The site on Actinomyces glutaredoxin asks a binder to cover a partly nonpolar surface while accommodating the charged groups around it. Glycines and alanines offer little side chain to grip, and they share the site with phenylalanines, a cysteine, arginines, a lysine and an aspartate. All binding outcomes and structures described here are computed, and none comes from an experiment.

Target sequence: MVVVYGRPGCGACFATKRALTARGVDFAWRDISADPAAARKAKEIAGRLGERSLPIVTTDRDAWAGFRKDRIGALPPDVGGRSRPAATPTREFAMSPGM

Starting minibinder, 78 residues: SLEKEKIKKFLDGAYEEIKNYSPEHAEGWKSFFNQLFRQSESISEAYEDVVATFAGMYTDPGAKKVVERMKKIYEKLA

Co-folded model of the target and the binder:
């Protein structure tokens, strides 16, 4: 389970999500500007890492801060894909294209 | 190294363009570019990451002009 903690307008956050998507890694997005619990969790993890950069990324076995191509590239190929038990058709999201 | 100097010049120029477009996010973009400087081995790698990220986030005409200006910076340095 991969979780990305960040905020809108964060380039490193967008780059991280883009890289995870390109690798087929499923992840949860947590907006720390809109979710106080996510903000507290991200701050706790950042404190343990000794880092202040966004995003904060967690996996089952690791955590890092910032856009880390080396860490994303090292993820097992099926980390997120196997945790998606029913592949939701992306065509349904295309019917609401406002984003 | 000479390649790292090209990467730095590109990122500095791209940062100014993006800061002018989106000043409220400038601190985050600066941090992101510092990360790219450490990780990138070539100017083309840095350029691709910057443009893919920025153009993925913003599609208005102003953003497209920023992308074009970043491309010109890259072409001058590459």
């Amino acid at each position: 389970m991969v979780v990305v903690y960040g905020r809108p307008g964060c380039g490193a956050c967008f780059a991280t999500k883009r890289a995870l998507t390109a690798r087929g890694v499923d992840f949860a997005w947590r907006d720390i500007s809109a979710d106080p619990a996510a903000a507290r969790k991200a701050k706790e993890i950042a404190g343990r890492l000794g880092e202040r950069s966004l995003p904060i990324v967690t996996t089952d076995r690791d955590a890092w801060a910032g856009f880390r191509k080396d860490r994303i590239g090292a993820l097992p190929p099926d980390v997120g894909g196997r945790s998606r038990p029913a592949a939701t058709p992306t065509r349904e999201f295309a019917m609401s294209p406002g984003m | 190294s000479l390649e790292k100097e090209k990467i730095k010049k590109f990122l500095d120029g791209a940062y100014e363009e993006i800061k002018n477009y989106s000043p409220e996010h400038a601190e985050g973009w600066k941090s992101f570019f510092n990360q790219l400087f450490r990780q990138s081995e070539s100017i083309s790698e840095a350029y691709e990451d910057v443009v893919a990220t920025f153009a993925g986030m913003y599609t208005d005409p102003g953003a497209k002009k920023v992308v074009e200006r970043m491309k010109k910076i890259y072409e001058k340095l590459a």

In the starting model, binder residues H25, W29, F32, L36, T53 and M57 together cover target G9, G11, A12, F14, A15 and F67. Binder Q35 and Q39 hydrogen-bond to the target backbone, while E45 and D49 form salt bridges with target K69. Each trial makes replacements in the running best, initially this binder.

## Trial 1

Q39Y+T53F ranks far worse than the starting design. On binder helix 2, Q39 hydrogen-bonds to the backbone of target F67 and K69, whereas tyrosine only rests against K69 and D70. On helix 3, the larger F53 keeps target G11 but exchanges F14 for A12 and A15. The pose shifts: binder Q35 gains contacts, but H25 leaves target G9, and W29 and F32 leave target G11. Lost hydrogen bonds or added bulk could be responsible.

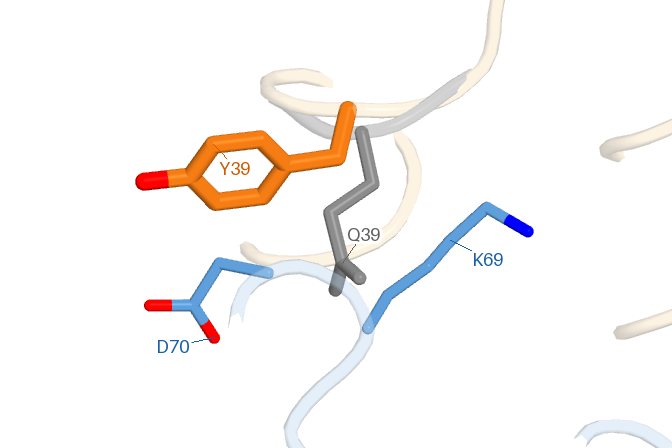
Q39Y near target K69 and D70, with the old binder laid onto the new pose, the old side chain gray, the new one orange and target residues blue. These views use one predicted model apiece and draw its polar contacts as dashes; only those that persist from model to model count as bonds in the text.

## Trial 2

D49N+Y58A gives a large predicted loss. Neutralizing position 49 on helix 3 removes the salt bridge to target K69, leaving a glancing contact with R18. In the following binder loop, Y58 grazes target G9, while A58 grazes target M95. The pose shifts, and the missing charge is a plausible cause, although removing the ring may also matter.

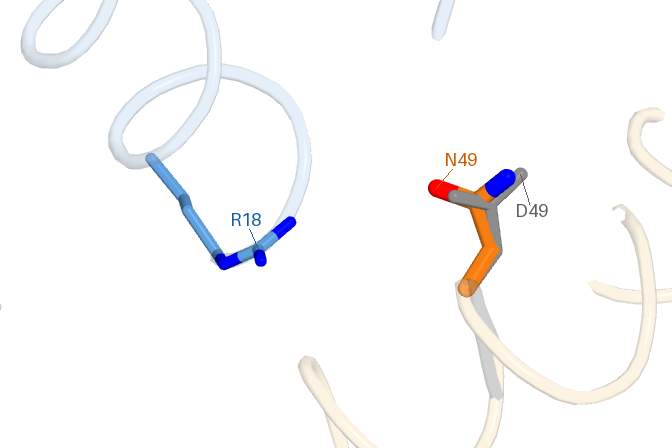
D49N near target R18, with the old binder laid onto the new pose.

## Trial 3

With H25E+T53L, predicted binding is sharply reduced. Binder loop residue H25 originally lies against target G9, and T53 against target G11 and F14. The variant cannot be placed reliably, so its contacts are unknown. Together with trial 1, this may indicate limited room at position 53.

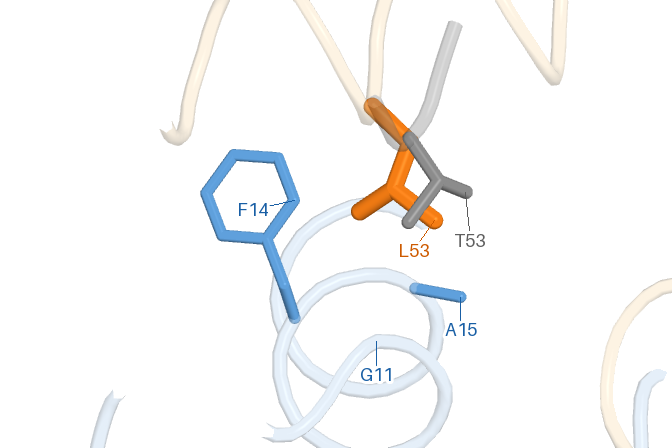
T53L with target G11, F14 and A15.

## Trial 4

G28D+D49E ranks better than the starting design and becomes the running best. G28 on helix 2 has no persistent target contact, but aspartate forms a salt bridge with target R7 and sits against C10. The longer acid at position 49 changes its partner from target K69 to R18 and also meets F67, while binder A52 loses contact with R18. Pairing carboxylates with these arginines probably helps, though the replacements cannot be credited separately.

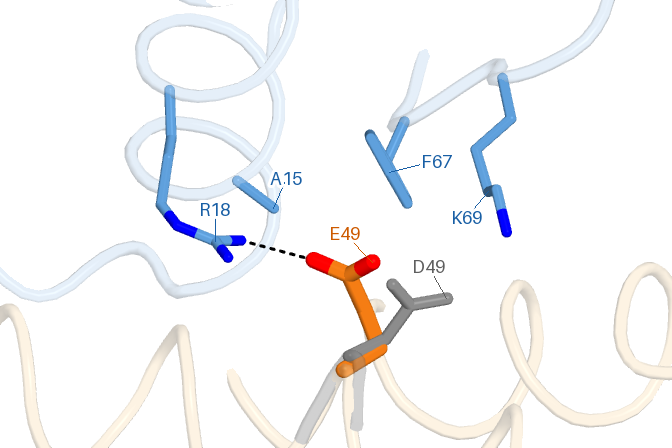
D49E with target A15, R18, F67 and K69.

## Trial 5

Q39W+G56N scores far below the new running best. Tryptophan lies against target R68 but gives up the glutamine's backbone hydrogen bonds. On helix 3, G56 only brushes target F14, whereas N56 contacts target R18. Binder T53 also loses target F14, and M57 loses target G11. As in trial 1, a ring seems a poor substitute for the amide at position 39.

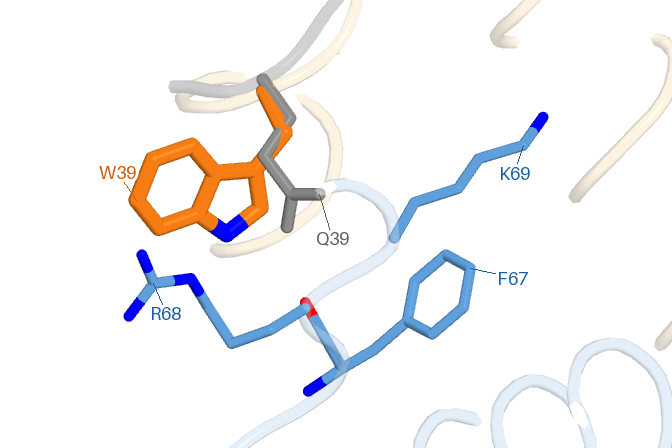
Q39W with target F67, R68 and K69.

## Trial 6

F32L+G56A produces a large predicted loss. In the running best, F32 on helix 2 spans target G11, A12, A15 and F67, and G56 lightly meets target F14. No dependable pose emerges for the variant. Leucine may cover this surface less well than a flat ring, or the added methyl at position 56 may crowd it.

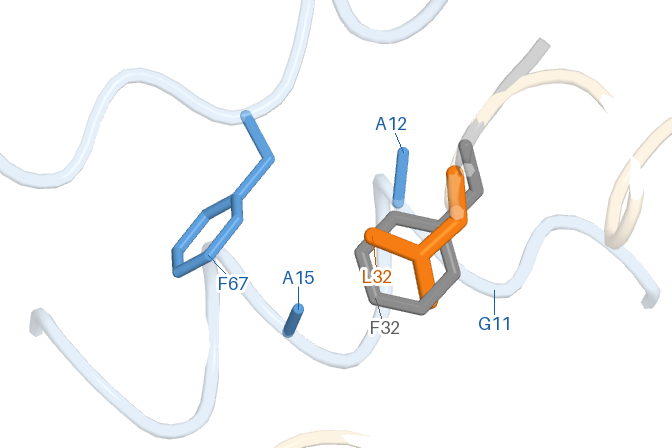
F32L with target G11, A12, A15 and F67.

## Trial 7

D28E+F32M ranks far worse. E28 preserves the salt bridge to target R7 and the contact with C10, and adds L54. M32 retains target G11 and A12 but loses A15 and F67. The reduced coverage points toward position 32, although the longer, more flexible acid could carry its own cost.

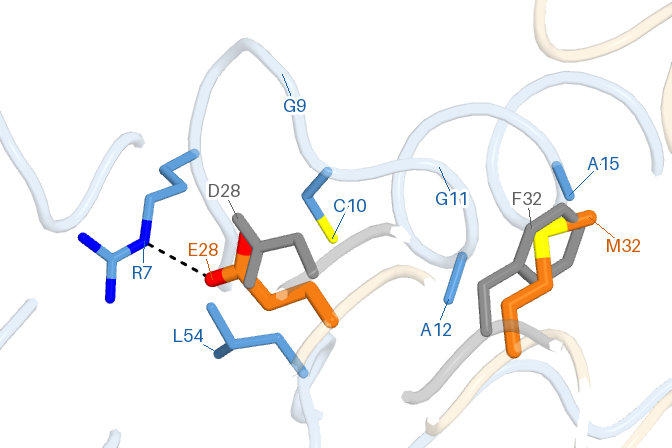
D28E+F32M with target R7, C10, G11, A12, A15 and L54.

## Trial 8

For D28F+E49Q, predicted binding is greatly reduced. The replacements remove the carboxylates that pair with target R7 and R18. Losing that charge complementarity is a reasonable explanation, but the variant's placement is too uncertain to confirm it.

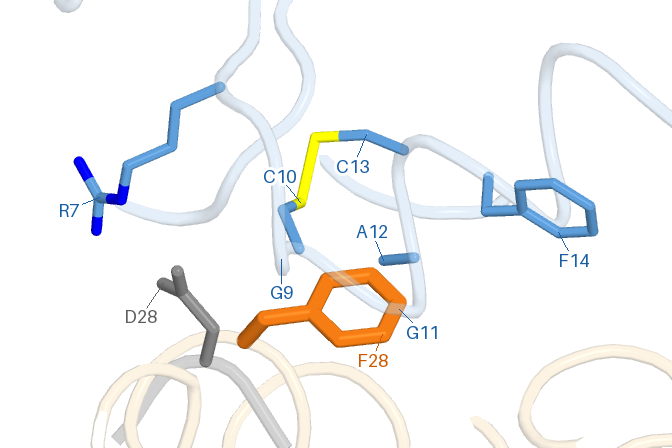
D28F laid onto the earlier design's pose, with target R7 and G9 through F14.

## Trial 9

H25M+E45F scores below the running best. Methionine contacts target G9 just as histidine does. E45, on helix 3, has no stable target partner in the running best, while F45 leans on target K69. These contacts do not explain the loss.

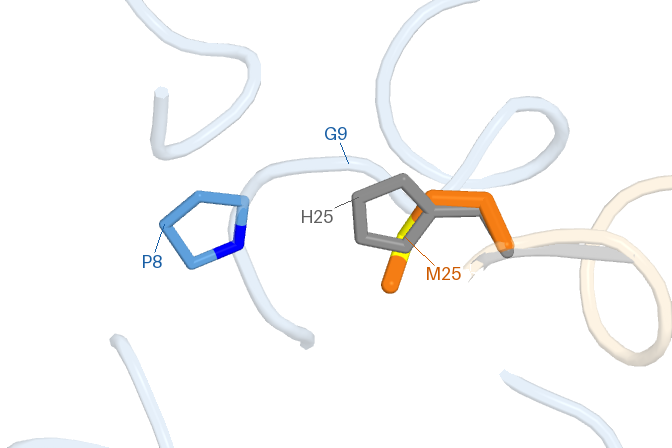
H25M near target P8 and G9, with the old binder laid onto the new pose.

## Trial 10

D28W+W29Q brings a large predicted loss. W28 touches target G9 in place of the aspartate's interactions with R7 and C10. Next to it on helix 2, Q29 loses the tryptophan's contact with target G11, and binder H25 comes away from G9. A ring at position 28 apparently cannot compensate for the lost salt bridge and neighboring ring.

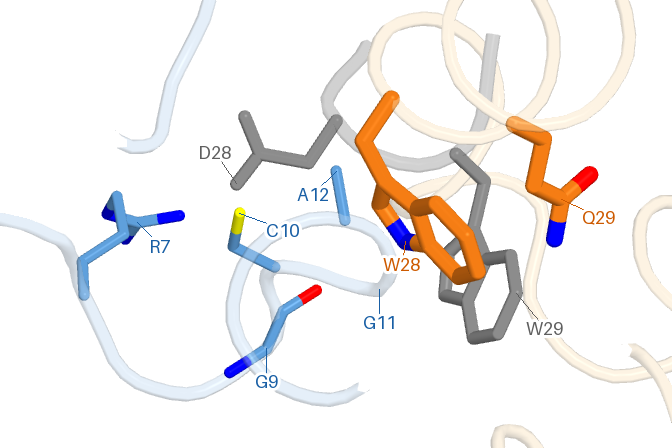
D28W+W29Q with target R7, G9, C10, G11 and A12.

## Trial 11

D28P+F32M ranks far worse. Proline keeps the contact with target C10 but cannot pair with R7, and it may distort helix 2. Here M32 reaches all the phenylalanine's partners, while binder Q35 gains target F67 and T53 gains target A15. Preserving the coverage at position 32 therefore appears insufficient in this combination.

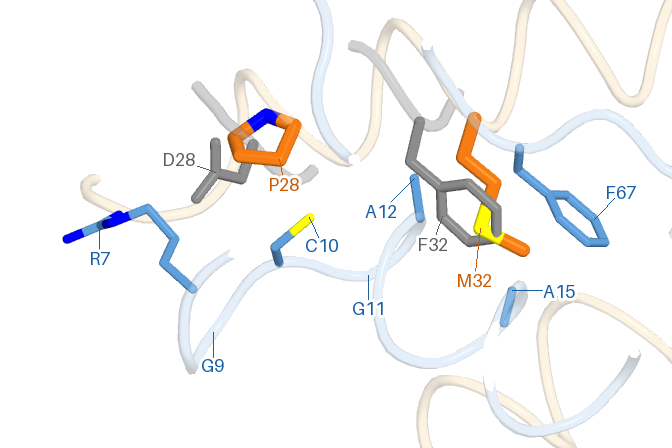
D28P+F32M with target R7, C10, G11, A12, A15 and F67.

## Trial 12

Q35W+Y58S scores far below the running best. Before replacement, Q35 on helix 2 only skims target S53 and F67, and Y58 skims target G9. The variant has no reliable pose, and such faint contacts do not account for so large a change.

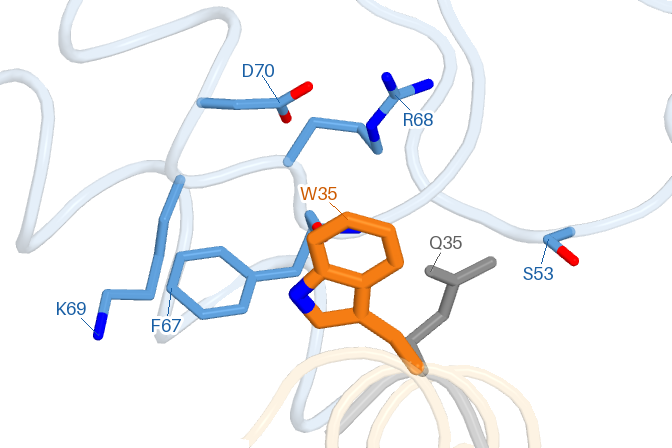
Q35W laid onto the earlier design's pose, with target S53 and F67 through D70.

## Trial 13

With F32M+Q39F, predicted binding is again much reduced. The variant lacks both the ring that covers target G11, A12, A15 and F67 and the amide that bonds to the backbone of F67 and K69. Either absence could matter, but the new contacts cannot be assigned with confidence.

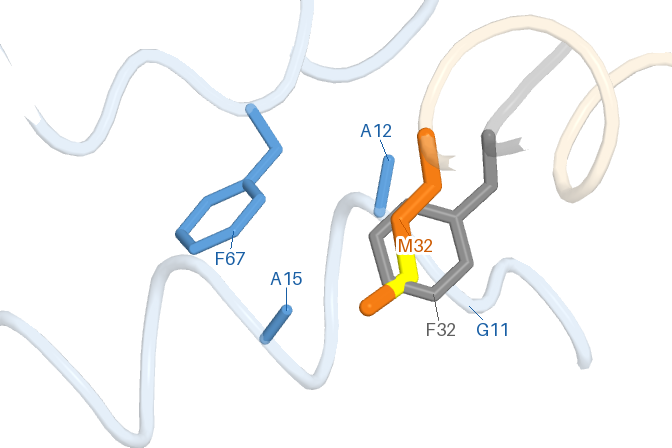
F32M with target G11, A12, A15 and F67.

## Trial 14

F32W+M57E ranks far worse. In the running best, M57 on helix 3 covers target G9, G11 and F14, adjoining the patch under binder F32. The variant's pose is unresolved. Tryptophan may be too large for that patch, and glutamate would bring charge to a mostly nonpolar surface.

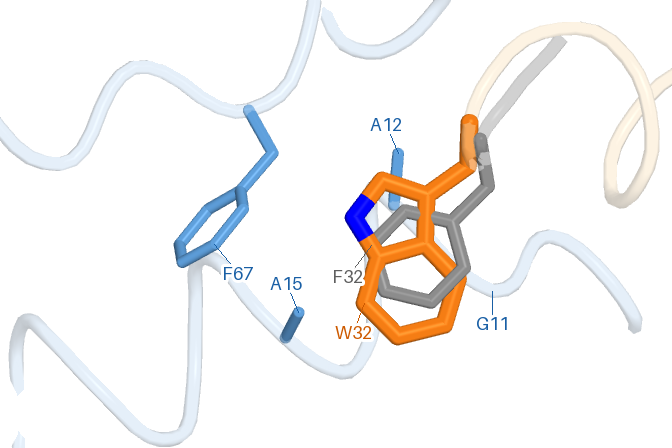
F32W with target G11, A12, A15 and F67.

## Trial 15

L36Q+M57F leads to a large predicted loss. L36 on helix 2 makes a hydrophobic contact with target F67, for which polar glutamine may be ill suited. A rigid ring at position 57 may also follow target G9, G11 and F14 less closely than flexible methionine. Without a trustworthy pose, both explanations remain tentative.

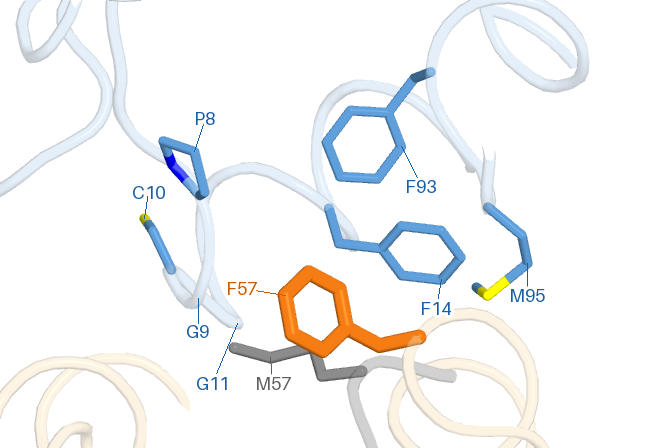
M57F with target P8 through G11, F14, F93 and M95.

## Trial 16

S40D+T59S scores above the running best, and both replacements are kept. Neither original loop residue contacts the target consistently. D40 now forms a salt bridge with target K69, while S59 remains without a partner. The new charge pair is the likelier source of the predicted gain, though no variant isolates it.

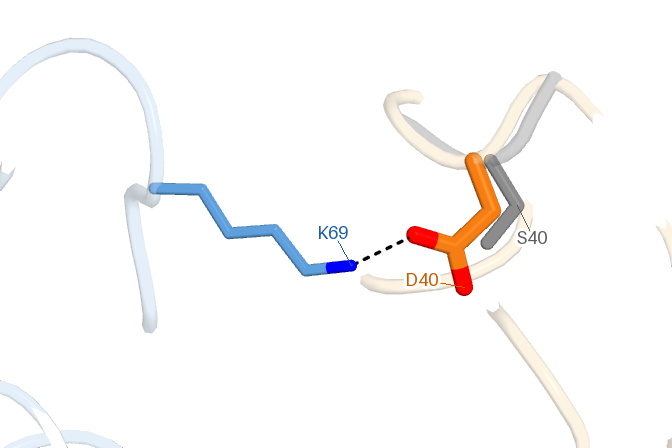
S40D with target K69.

## The resulting design

The overall best carries G28D+S40D+D49E+T59S. It ranks far better than the starting design, and its interface is predicted with confidence.

Final sequence: SLEKEKIKKFLDGAYEEIKNYSPEHAEDWKSFFNQLFRQDESISEAYEEVVATFAGMYSDPGAKKVVERMKKIYEKLA

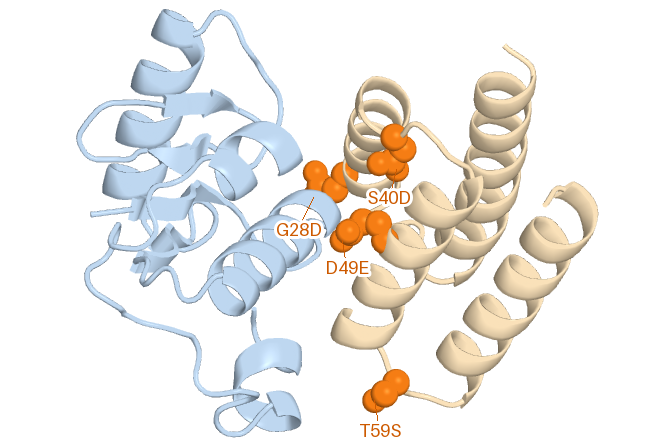
The final complex, with the target pale blue, the binder pale orange and side chains that differ from the start as orange spheres.

The predictions favor a closely fitted, largely nonpolar center. Binder F32 covers target G11, A12, A15 and F67, supported by aromatic W29 and aliphatic L36. Binder H25, compact T53 and flexible M57 extend the coverage to target G9 and F14.

Around this center, they favor acids facing the target's basic residues: binder D28 for target R7, E49 for target R18, and D40 and E45 for target K69. Glutamines suit the target backbone, with binder Q35 bonding to L54 and F67 in the final model, and binder Q39 to F67 and K69.

Because every trial pairs its replacements, advice on single positions is an inference. The predictions disfavor removing the acids at binder positions 28 and 49, substituting F32, putting rings in place of the interface glutamines, enlarging positions 53 and 56, and introducing polar side chains at 29, 36 or 57.